# Designing a minibinder against a PadR-family protein

The target is a bacterial protein containing the N-terminal domain of a PadR transcription regulator, a family of DNA-binding proteins.

Target sequence: MGKKVEPLTESYFYILLCLANGPNHGYGIMQRTKELSAGEVKIGSGTMYGATGNMTKKGWIVESKGSTEDSDRRRMYELTEEGREILDTEIRRLRRLLADAEEVLEGK

Starting sequence of the 70-residue binder: DNPELNRLMDRQIAAIMARLRKEIPPKYDDEAAGLVYDYVTDAVDEGIALDEATADRNFKRTLRVIRARQ

Predicted structure:
Amino acid sequence: MGKKVEPLTESYFYILLCLANGPNHGYGIMQRTKELSAGEVKIGSGTMYGATGNMTKKGWIVESKGSTEDSDRRRMYELTEEGREILDTEIRRLRRLLADAEEVLEGK
Amino acid sequence: DNPELNRLMDRQIAAIMARLRKEIPPKYDDEAAGLVYDYVTDAVDEGIALDEATADRNFKRTLRVIRARQ
């Protein structure tokens, strides 16, 4: 009996996706999500705060801040190995869903 | 998902950005927005209320950074 993998929310999906090719800061993730989704998905500031906190607790991302000396330091996030596995699993789930829909709607 | 925190953070960010846009060239809007987001996030992490005093402090911090670019 394997552990059931729950679907990601759209916000969680886009956060992981925006980190797939390297570290990014929170505002950058929010802007990129809006760009990728053609404005259909907008991650609010509190949602971004809560999601990144939860993902850090789950071990899916890590946060780095620069030195404590300077207010210019940016909060950066990176995928962990586990976070990349979560993203890959979700992509496979979505690909299956699309294939199933196409089979039913387009006739087999 | 945190709709009340969304409202509080977005309201403070918007208020700070409205003040900043009167003081900085438009080409710095994205950099300023990123800094303001980070400072507001830091305040939430630290349990600091998102009140007018916090907004004023974050405005001044951001303005100082942007002015150093010029």

The site includes two helical stretches of the target, one bearing Gly26, Tyr27, Met30 and Gln31 and the other running from Ser45 to Tyr49, together with a charged loop from Asp70 to Arg75. The binder meets it mainly with helices 1 and 2.

All structures and effects described here come from computation and interface scoring, with no experimental measurement. Each step is made on the working design, the best so far, and compared with it.

## The face of helix 2

Step 1 combines Tyr37Asp and Asp42Glu. The binder's Tyr37 packs against target Gly26, Met30, Ser45 and Met48, while its Asp42 forms a salt bridge with target Arg75. The pair is inferior by the score and is dropped. Asp37 hydrogen-bonds to Ser45 and touches target Tyr27 but gives up the ring's packing, and Glu42 only grazes target Arg73 and Arg75. Either loss could explain the result.

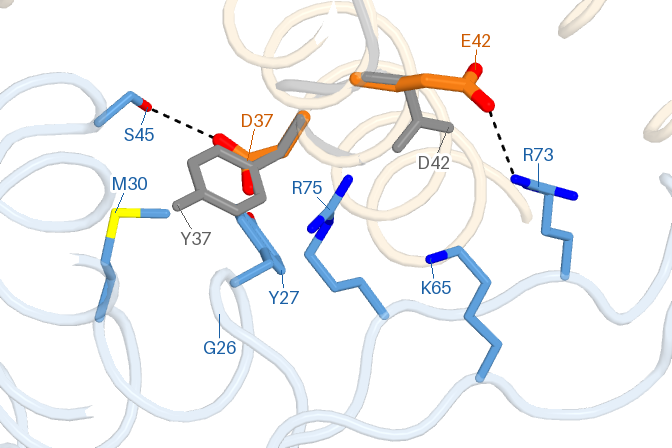
Tyr37Asp and Asp42Glu, with old side chains in gray, new ones in orange and target residues, including Met30, Ser45 and Arg75, in blue. Dashes in these pictures mark polar contacts in a single prediction; the text counts only contacts that most of the models share.

In step 2, Val44Leu alters a binder residue resting on target Tyr49. The substitution is predicted to be beneficial and enters the working design. Leucine keeps the same partner, and its extra carbon probably covers the aromatic ring more fully. Nearby, binder Asp38 now packs on target Arg75, and binder Asp45 adds a backbone hydrogen bond with Tyr49.

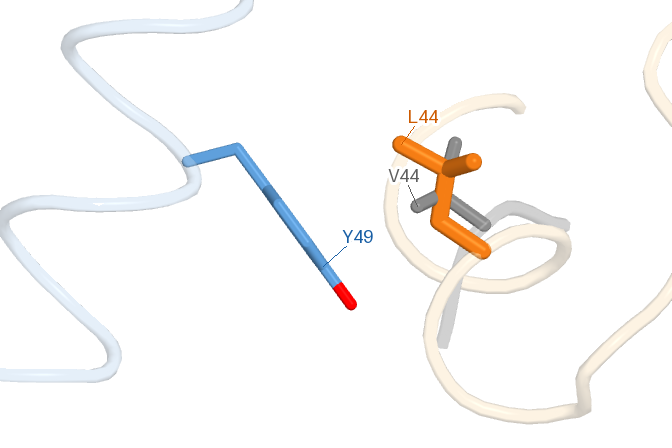
Val44Leu beside target Tyr49.

Step 3, Asp38Glu, lengthens the acidic side chain lying against target Arg75. The predicted effect is neutral, so Asp38 stays. Glutamate packs along target Arg73, Arg74 and Arg75, making a salt bridge with Arg75 and a hydrogen bond to its backbone, while binder Asp45 loses its backbone bond with target Tyr49. Exposed polar contacts compete with water, which may be why the additions bring no net gain.

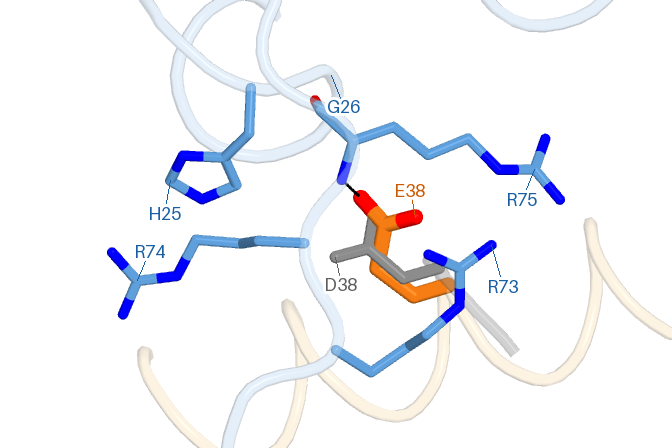
Asp38Glu with target Arg73, Arg74 and Arg75.

## Around target Ser45 and Tyr49

Step 4 makes Met9Gln and Ile13Leu in helix 1. Binder Met9 packs on target Ser45 and Tyr49, whereas Ile13 scarcely reaches Ser45. This variant is predicted to bind far worse and is discarded. Gln9 keeps Ser45 but loses Tyr49, and Leu13 remains marginal. Replacing a nonpolar thioether with an amide beside the ring is the likelier cause, although the substitutions are not separated.

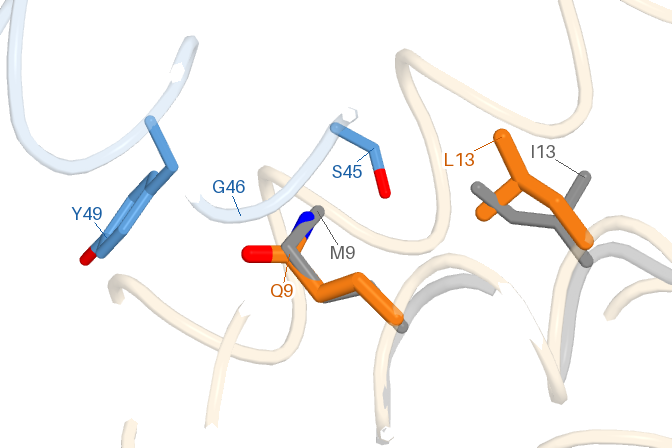
Met9Gln and Ile13Leu near target Ser45, Gly46 and Tyr49.

Leu5Phe and Asp45Arg make up step 5. Binder Leu5 lies against target Gly46 and Tyr49; binder Asp45 packs on and hydrogen-bonds with Tyr49 and forms a salt bridge with target Arg75. By the score the result is inferior, and neither is kept. Phe5 retains only Tyr49. Arg45 finds a salt bridge with target Glu63 and a hydrogen bond to target Tyr77, but abandons Tyr49 and brings positive charge close to Arg75. That repulsion may contribute, as may the hydrogen bonds that binder Asn6 loses to the backbone of target Gly46 and Thr47.

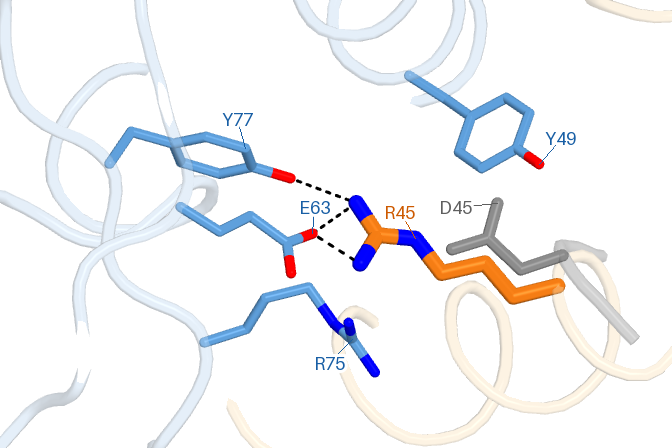
Asp45Arg among target Tyr49, Glu63, Arg75 and Tyr77.

## The patch at target Met30 and Met48

Step 6 is Tyr37Lys alone, replacing the binder ring that contacts target Gly26, Met30, Ser45 and Met48. It is predicted to be strongly deleterious, and tyrosine remains. Lysine touches only target Tyr27 and Met30. It probably leaves this largely nonpolar patch underfilled, and its charge is a poor match for the surroundings.

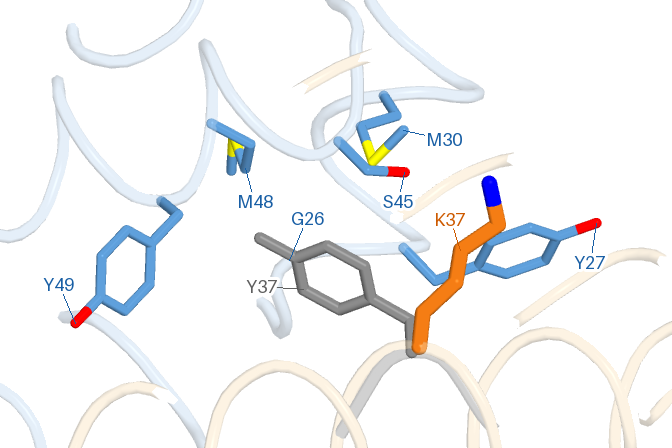
Tyr37Lys with target Gly26, Tyr27, Met30, Ser45 and Met48.

Step 7 pairs Tyr37Ile, at the same patch, with Asp38Glu, beside target Arg75. The combination is far inferior by the score and is set aside. Glu38 again forms its salt bridge with Arg75, but Ile37 reaches only target Tyr27 and Met30. Because Asp38Glu alone is neutral, suspicion falls on isoleucine. Being nonpolar seems insufficient when the side chain is short and branched near the backbone.

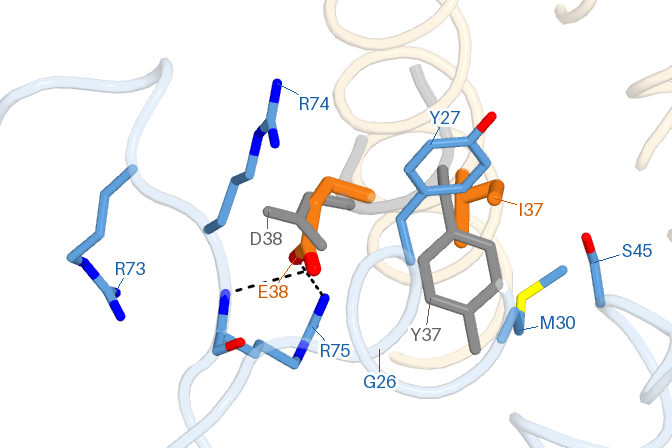
Tyr37Ile and Asp38Glu with target Tyr27, Met30, Arg74 and Arg75.

In step 8, Asp1Glu changes a terminal binder residue that brushes target Thr47, and Tyr37Met again replaces the ring over target Met30 and Met48. Predicted binding is about the same, so the working design stands. Glu1 stays peripheral. Met37 preserves the packing on target Gly26, Met30, Ser45 and Met48 and adds Tyr27. The comparison suggests that filling the patch matters more than aromaticity: methionine reaches Gly26 and Met48, which aspartate, lysine and isoleucine all miss.

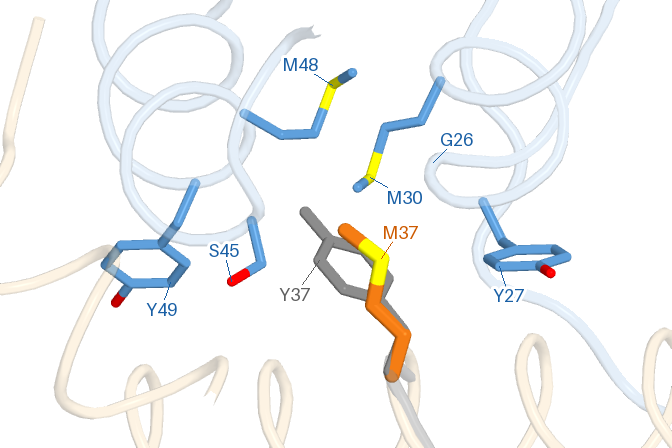
Tyr37Met with target Gly26, Tyr27, Met30, Ser45 and Met48.

## The helix end at target Gly46 and Thr47

Step 9 introduces Asn6Asp and Arg69Lys. Binder Asn6 packs on target Gly44 and Gly46 and hydrogen-bonds to the backbone of Gly46 and Thr47 and to the Thr47 side chain. Binder Arg69, in helix 3, forms a salt bridge with target Asp72. The variant is predicted to bind better, and both substitutions are carried forward. Asp6 keeps the asparagine's contacts, while Lys69 has no stable partner on the target. The first turn of a helix exposes backbone NH groups and a partial positive charge, which plausibly favor a carboxylate, but this pair cannot assign the gain to Asp6 alone.

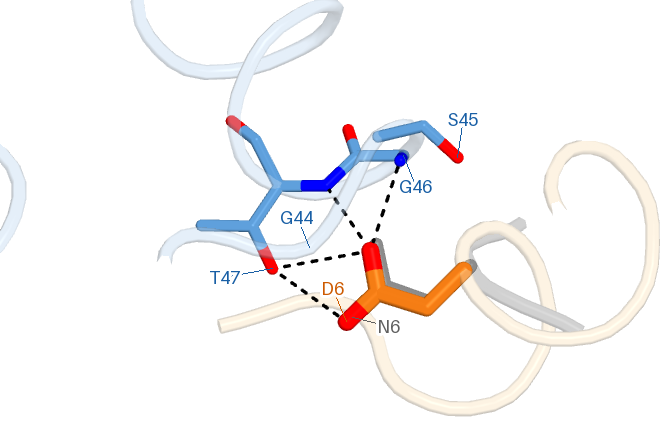
Asn6Asp with target Gly44, Ser45, Gly46 and Thr47.

Step 10 makes Asp6Ile and Asp30Gln. Binder Asp6 holds the hydrogen bonds to target Gly46 and Thr47, and binder Asp30 bonds to target Gln31. The score rates the pair far inferior, and it is dropped. Gln30 keeps its bond, but Ile6 merely packs on Gly46. Binder Asn2, Leu5 and Asp10 also lose contacts in this region. The likely problem is that isoleucine offers no hydrogen-bond acceptor to the target's helix end.

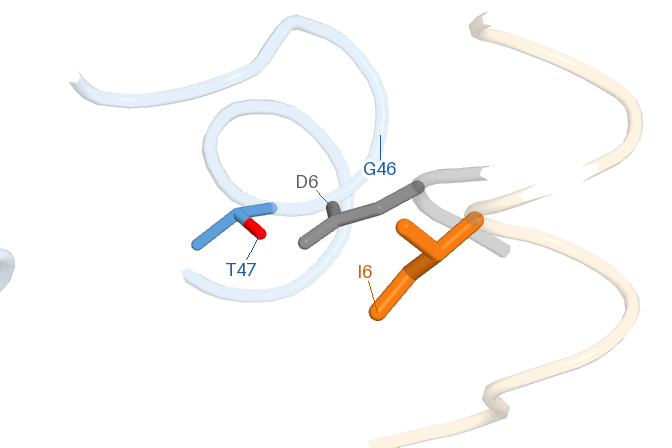
Asp6Ile near target Gly46 and Thr47, with the old binder laid onto the new pose.

Step 11, Asp6Lys, changes only the binder residue bonded to target Gly46 and Thr47. A strongly deleterious effect is predicted, so aspartate stays. Lysine packs on both residues without hydrogen-bonding to either, and the same neighboring contacts disappear. Its ammonium group cannot accept bonds from backbone NH groups, which supports the idea that this position needs an acceptor.

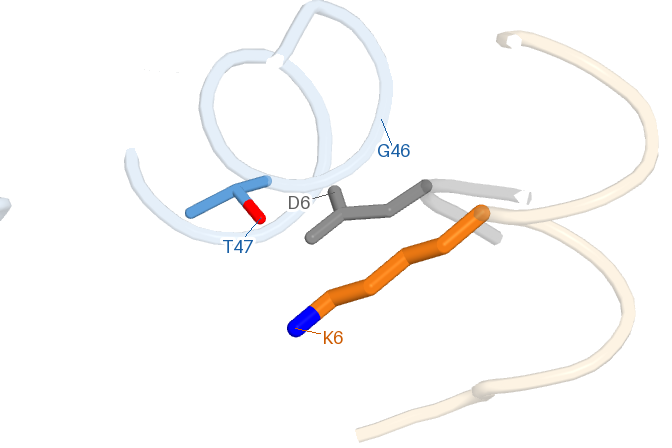
Asp6Lys near target Gly46 and Thr47, with the old binder superposed on the new pose.

## The rim at target Tyr27 and Arg74, and other contacts

Step 12 brings Glu31Ala and Ala33Val to helix 2. Binder Glu31 hardly touches target Arg74, and Ala33 packs on target Tyr27. Together they are predicted to be neutral and are not adopted. Ala31 is just as marginal, and Val33 keeps the same partner. These rim positions appear to gain little from the lost charge or the added bulk.

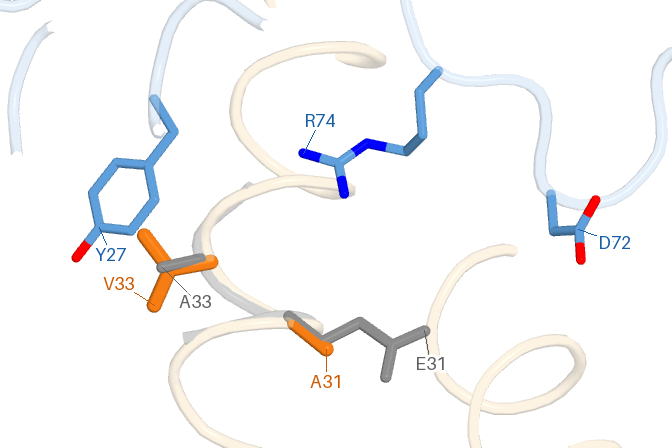
Glu31Ala and Ala33Val with target Tyr27, Asp72 and Arg74.

Asp6Tyr and Glu31Tyr follow in step 13, replacing the binder's link to target Gly46 and Thr47 and its glancing contact with target Arg74. Binding is predicted to be worse, and the working design is unchanged. Tyr31 packs on Arg74. Tyr6 lies on target Gly46 and Gly50 but makes none of aspartate's hydrogen bonds, the probable source of the decline. The new packing might explain why the penalty is milder than with isoleucine or lysine.

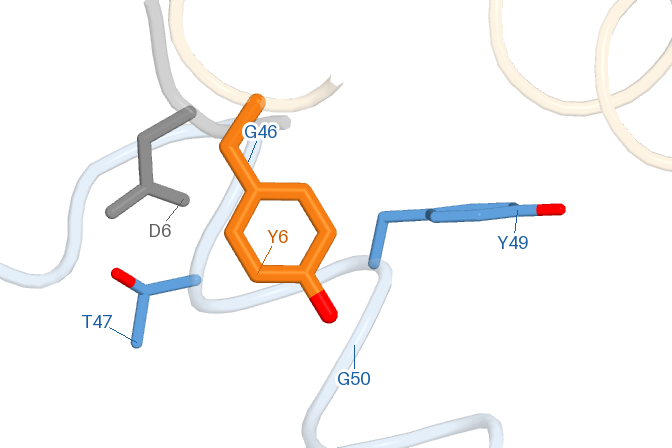
Asp6Tyr with target Gly46, Thr47, Tyr49 and Gly50, the old binder laid onto the new pose.

Step 14 tests Glu31Phe, at the edge of target Arg74, with Leu44Ile, against target Tyr49. The score is essentially unchanged, so neither is retained. Phe31 packs on Arg74 without evident profit, and Ile44 stays on Tyr49. Leucine and isoleucine are the same size, so the earlier gain over valine may reflect volume more than exact shape.

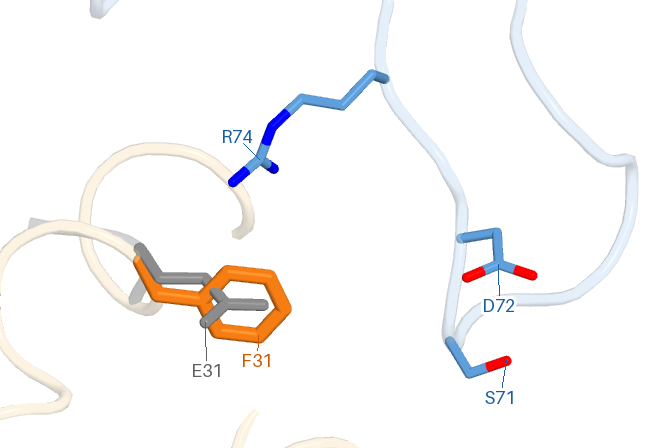
Glu31Phe beside target Ser71, Asp72 and Arg74.

In step 15, Asp30Glu extends the binder side chain that hydrogen-bonds to target Gln31. The prediction is neutral, and Asp30 remains. Glutamate loses the bond and only skims target Tyr27 and Gln31, suggesting that this peripheral interaction contributes little.

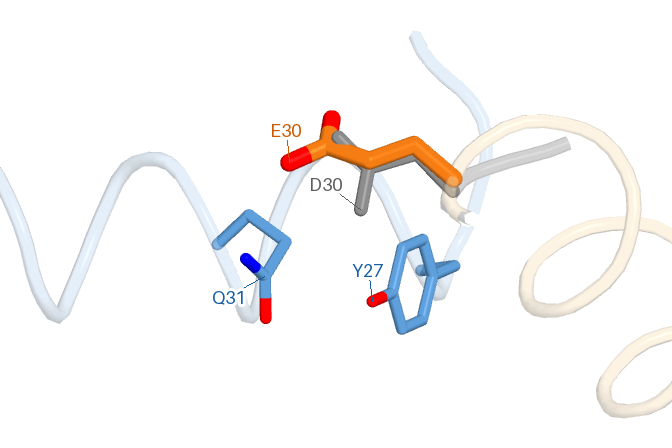
Asp30Glu near target Tyr27 and Gln31.

## Between target Tyr49 and Arg75

Step 16 combines Leu8Ile and Thr41Ala. Binder Leu8 has no persistent target contact, while Thr41 packs on target Tyr49 and Arg75. This design is superior by the score and becomes the working design. Ile8 still makes no lasting contact. Ala41 keeps both partners and adds a hydrogen bond from its own backbone to Arg75. A small, helix-favoring residue may let helix 2 settle closer, though an indirect contribution from Ile8 cannot be excluded.

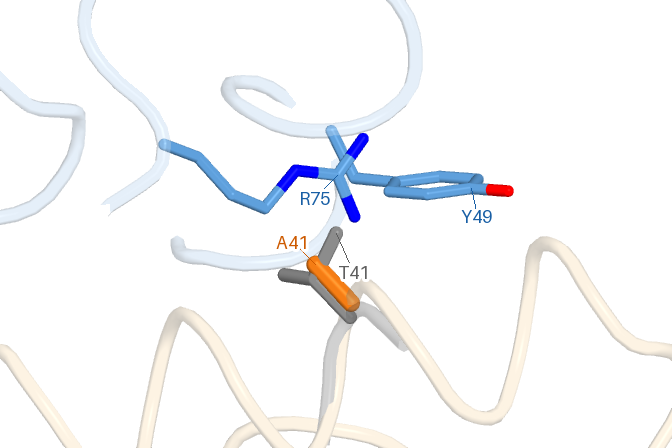
Thr41Ala with target Tyr49 and Arg75.

Step 17 makes Ala41Tyr and Arg61Asp. Binder Ala41 sits against target Tyr49 and Arg75, and Arg61 lightly touches target Asp70. The pair is predicted to be deleterious and is not kept. Tyr41 packs on the same residues and hydrogen-bonds to target Thr52, but the backbone bond to Arg75 goes, as does binder Tyr37's bond to the backbone of Tyr49. Asp61 makes no steady contact. Crowding by the ring is a plausible cause, but the charge reversal near the acidic Asp70 could also matter.

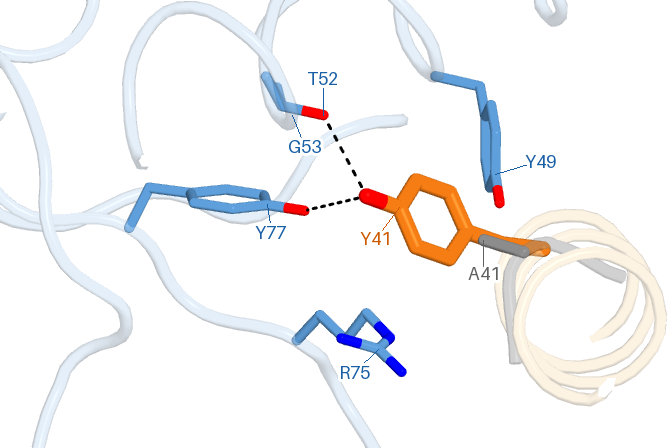
Ala41Tyr with target Tyr49, Thr52, Gly53, Arg75 and Tyr77.

## The whole interface

The best design is that of step 16, carrying Asn6Asp, Leu8Ile, Thr41Ala, Val44Leu and Arg69Lys. It is far superior to the start by the score, and its interface is modelled with confidence.

Final sequence: DNPELDRIMDRQIAAIMARLRKEIPPKYDDEAAGLVYDYVADALDEGIALDEATADRNFKRTLRVIRAKQ

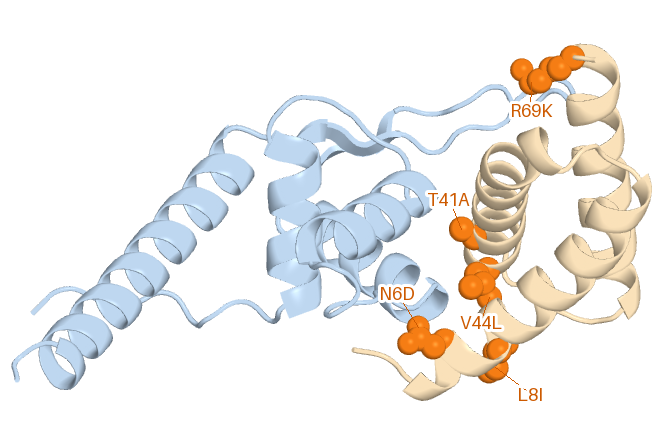
The final complex, with the target in pale blue, the binder in pale orange and side chains that differ from the start as orange spheres.

The predictions favor a short hydrogen-bond acceptor at binder position 6, facing target Gly46 and Thr47, with aspartate in the best design. At binder position 37 they favor a long, largely nonpolar side chain, tyrosine or methionine, that spans target Gly26, Met30, Ser45 and Met48. Around target Tyr49 they favor leucine or isoleucine at binder position 44 and, on the evidence of paired substitutions, methionine at 9 and a small residue at 41. Acidic residues at binder positions 38, 42 and 45 complement target Arg75, while rim positions 30, 31 and 33 appear tolerant.

The predictions argue against nonpolar, bulky or positive residues at binder position 6, and against charged or short, branched ones at 37. More tentatively, they disfavor a polar residue at 9, a large ring at 41 and positive charge at 45.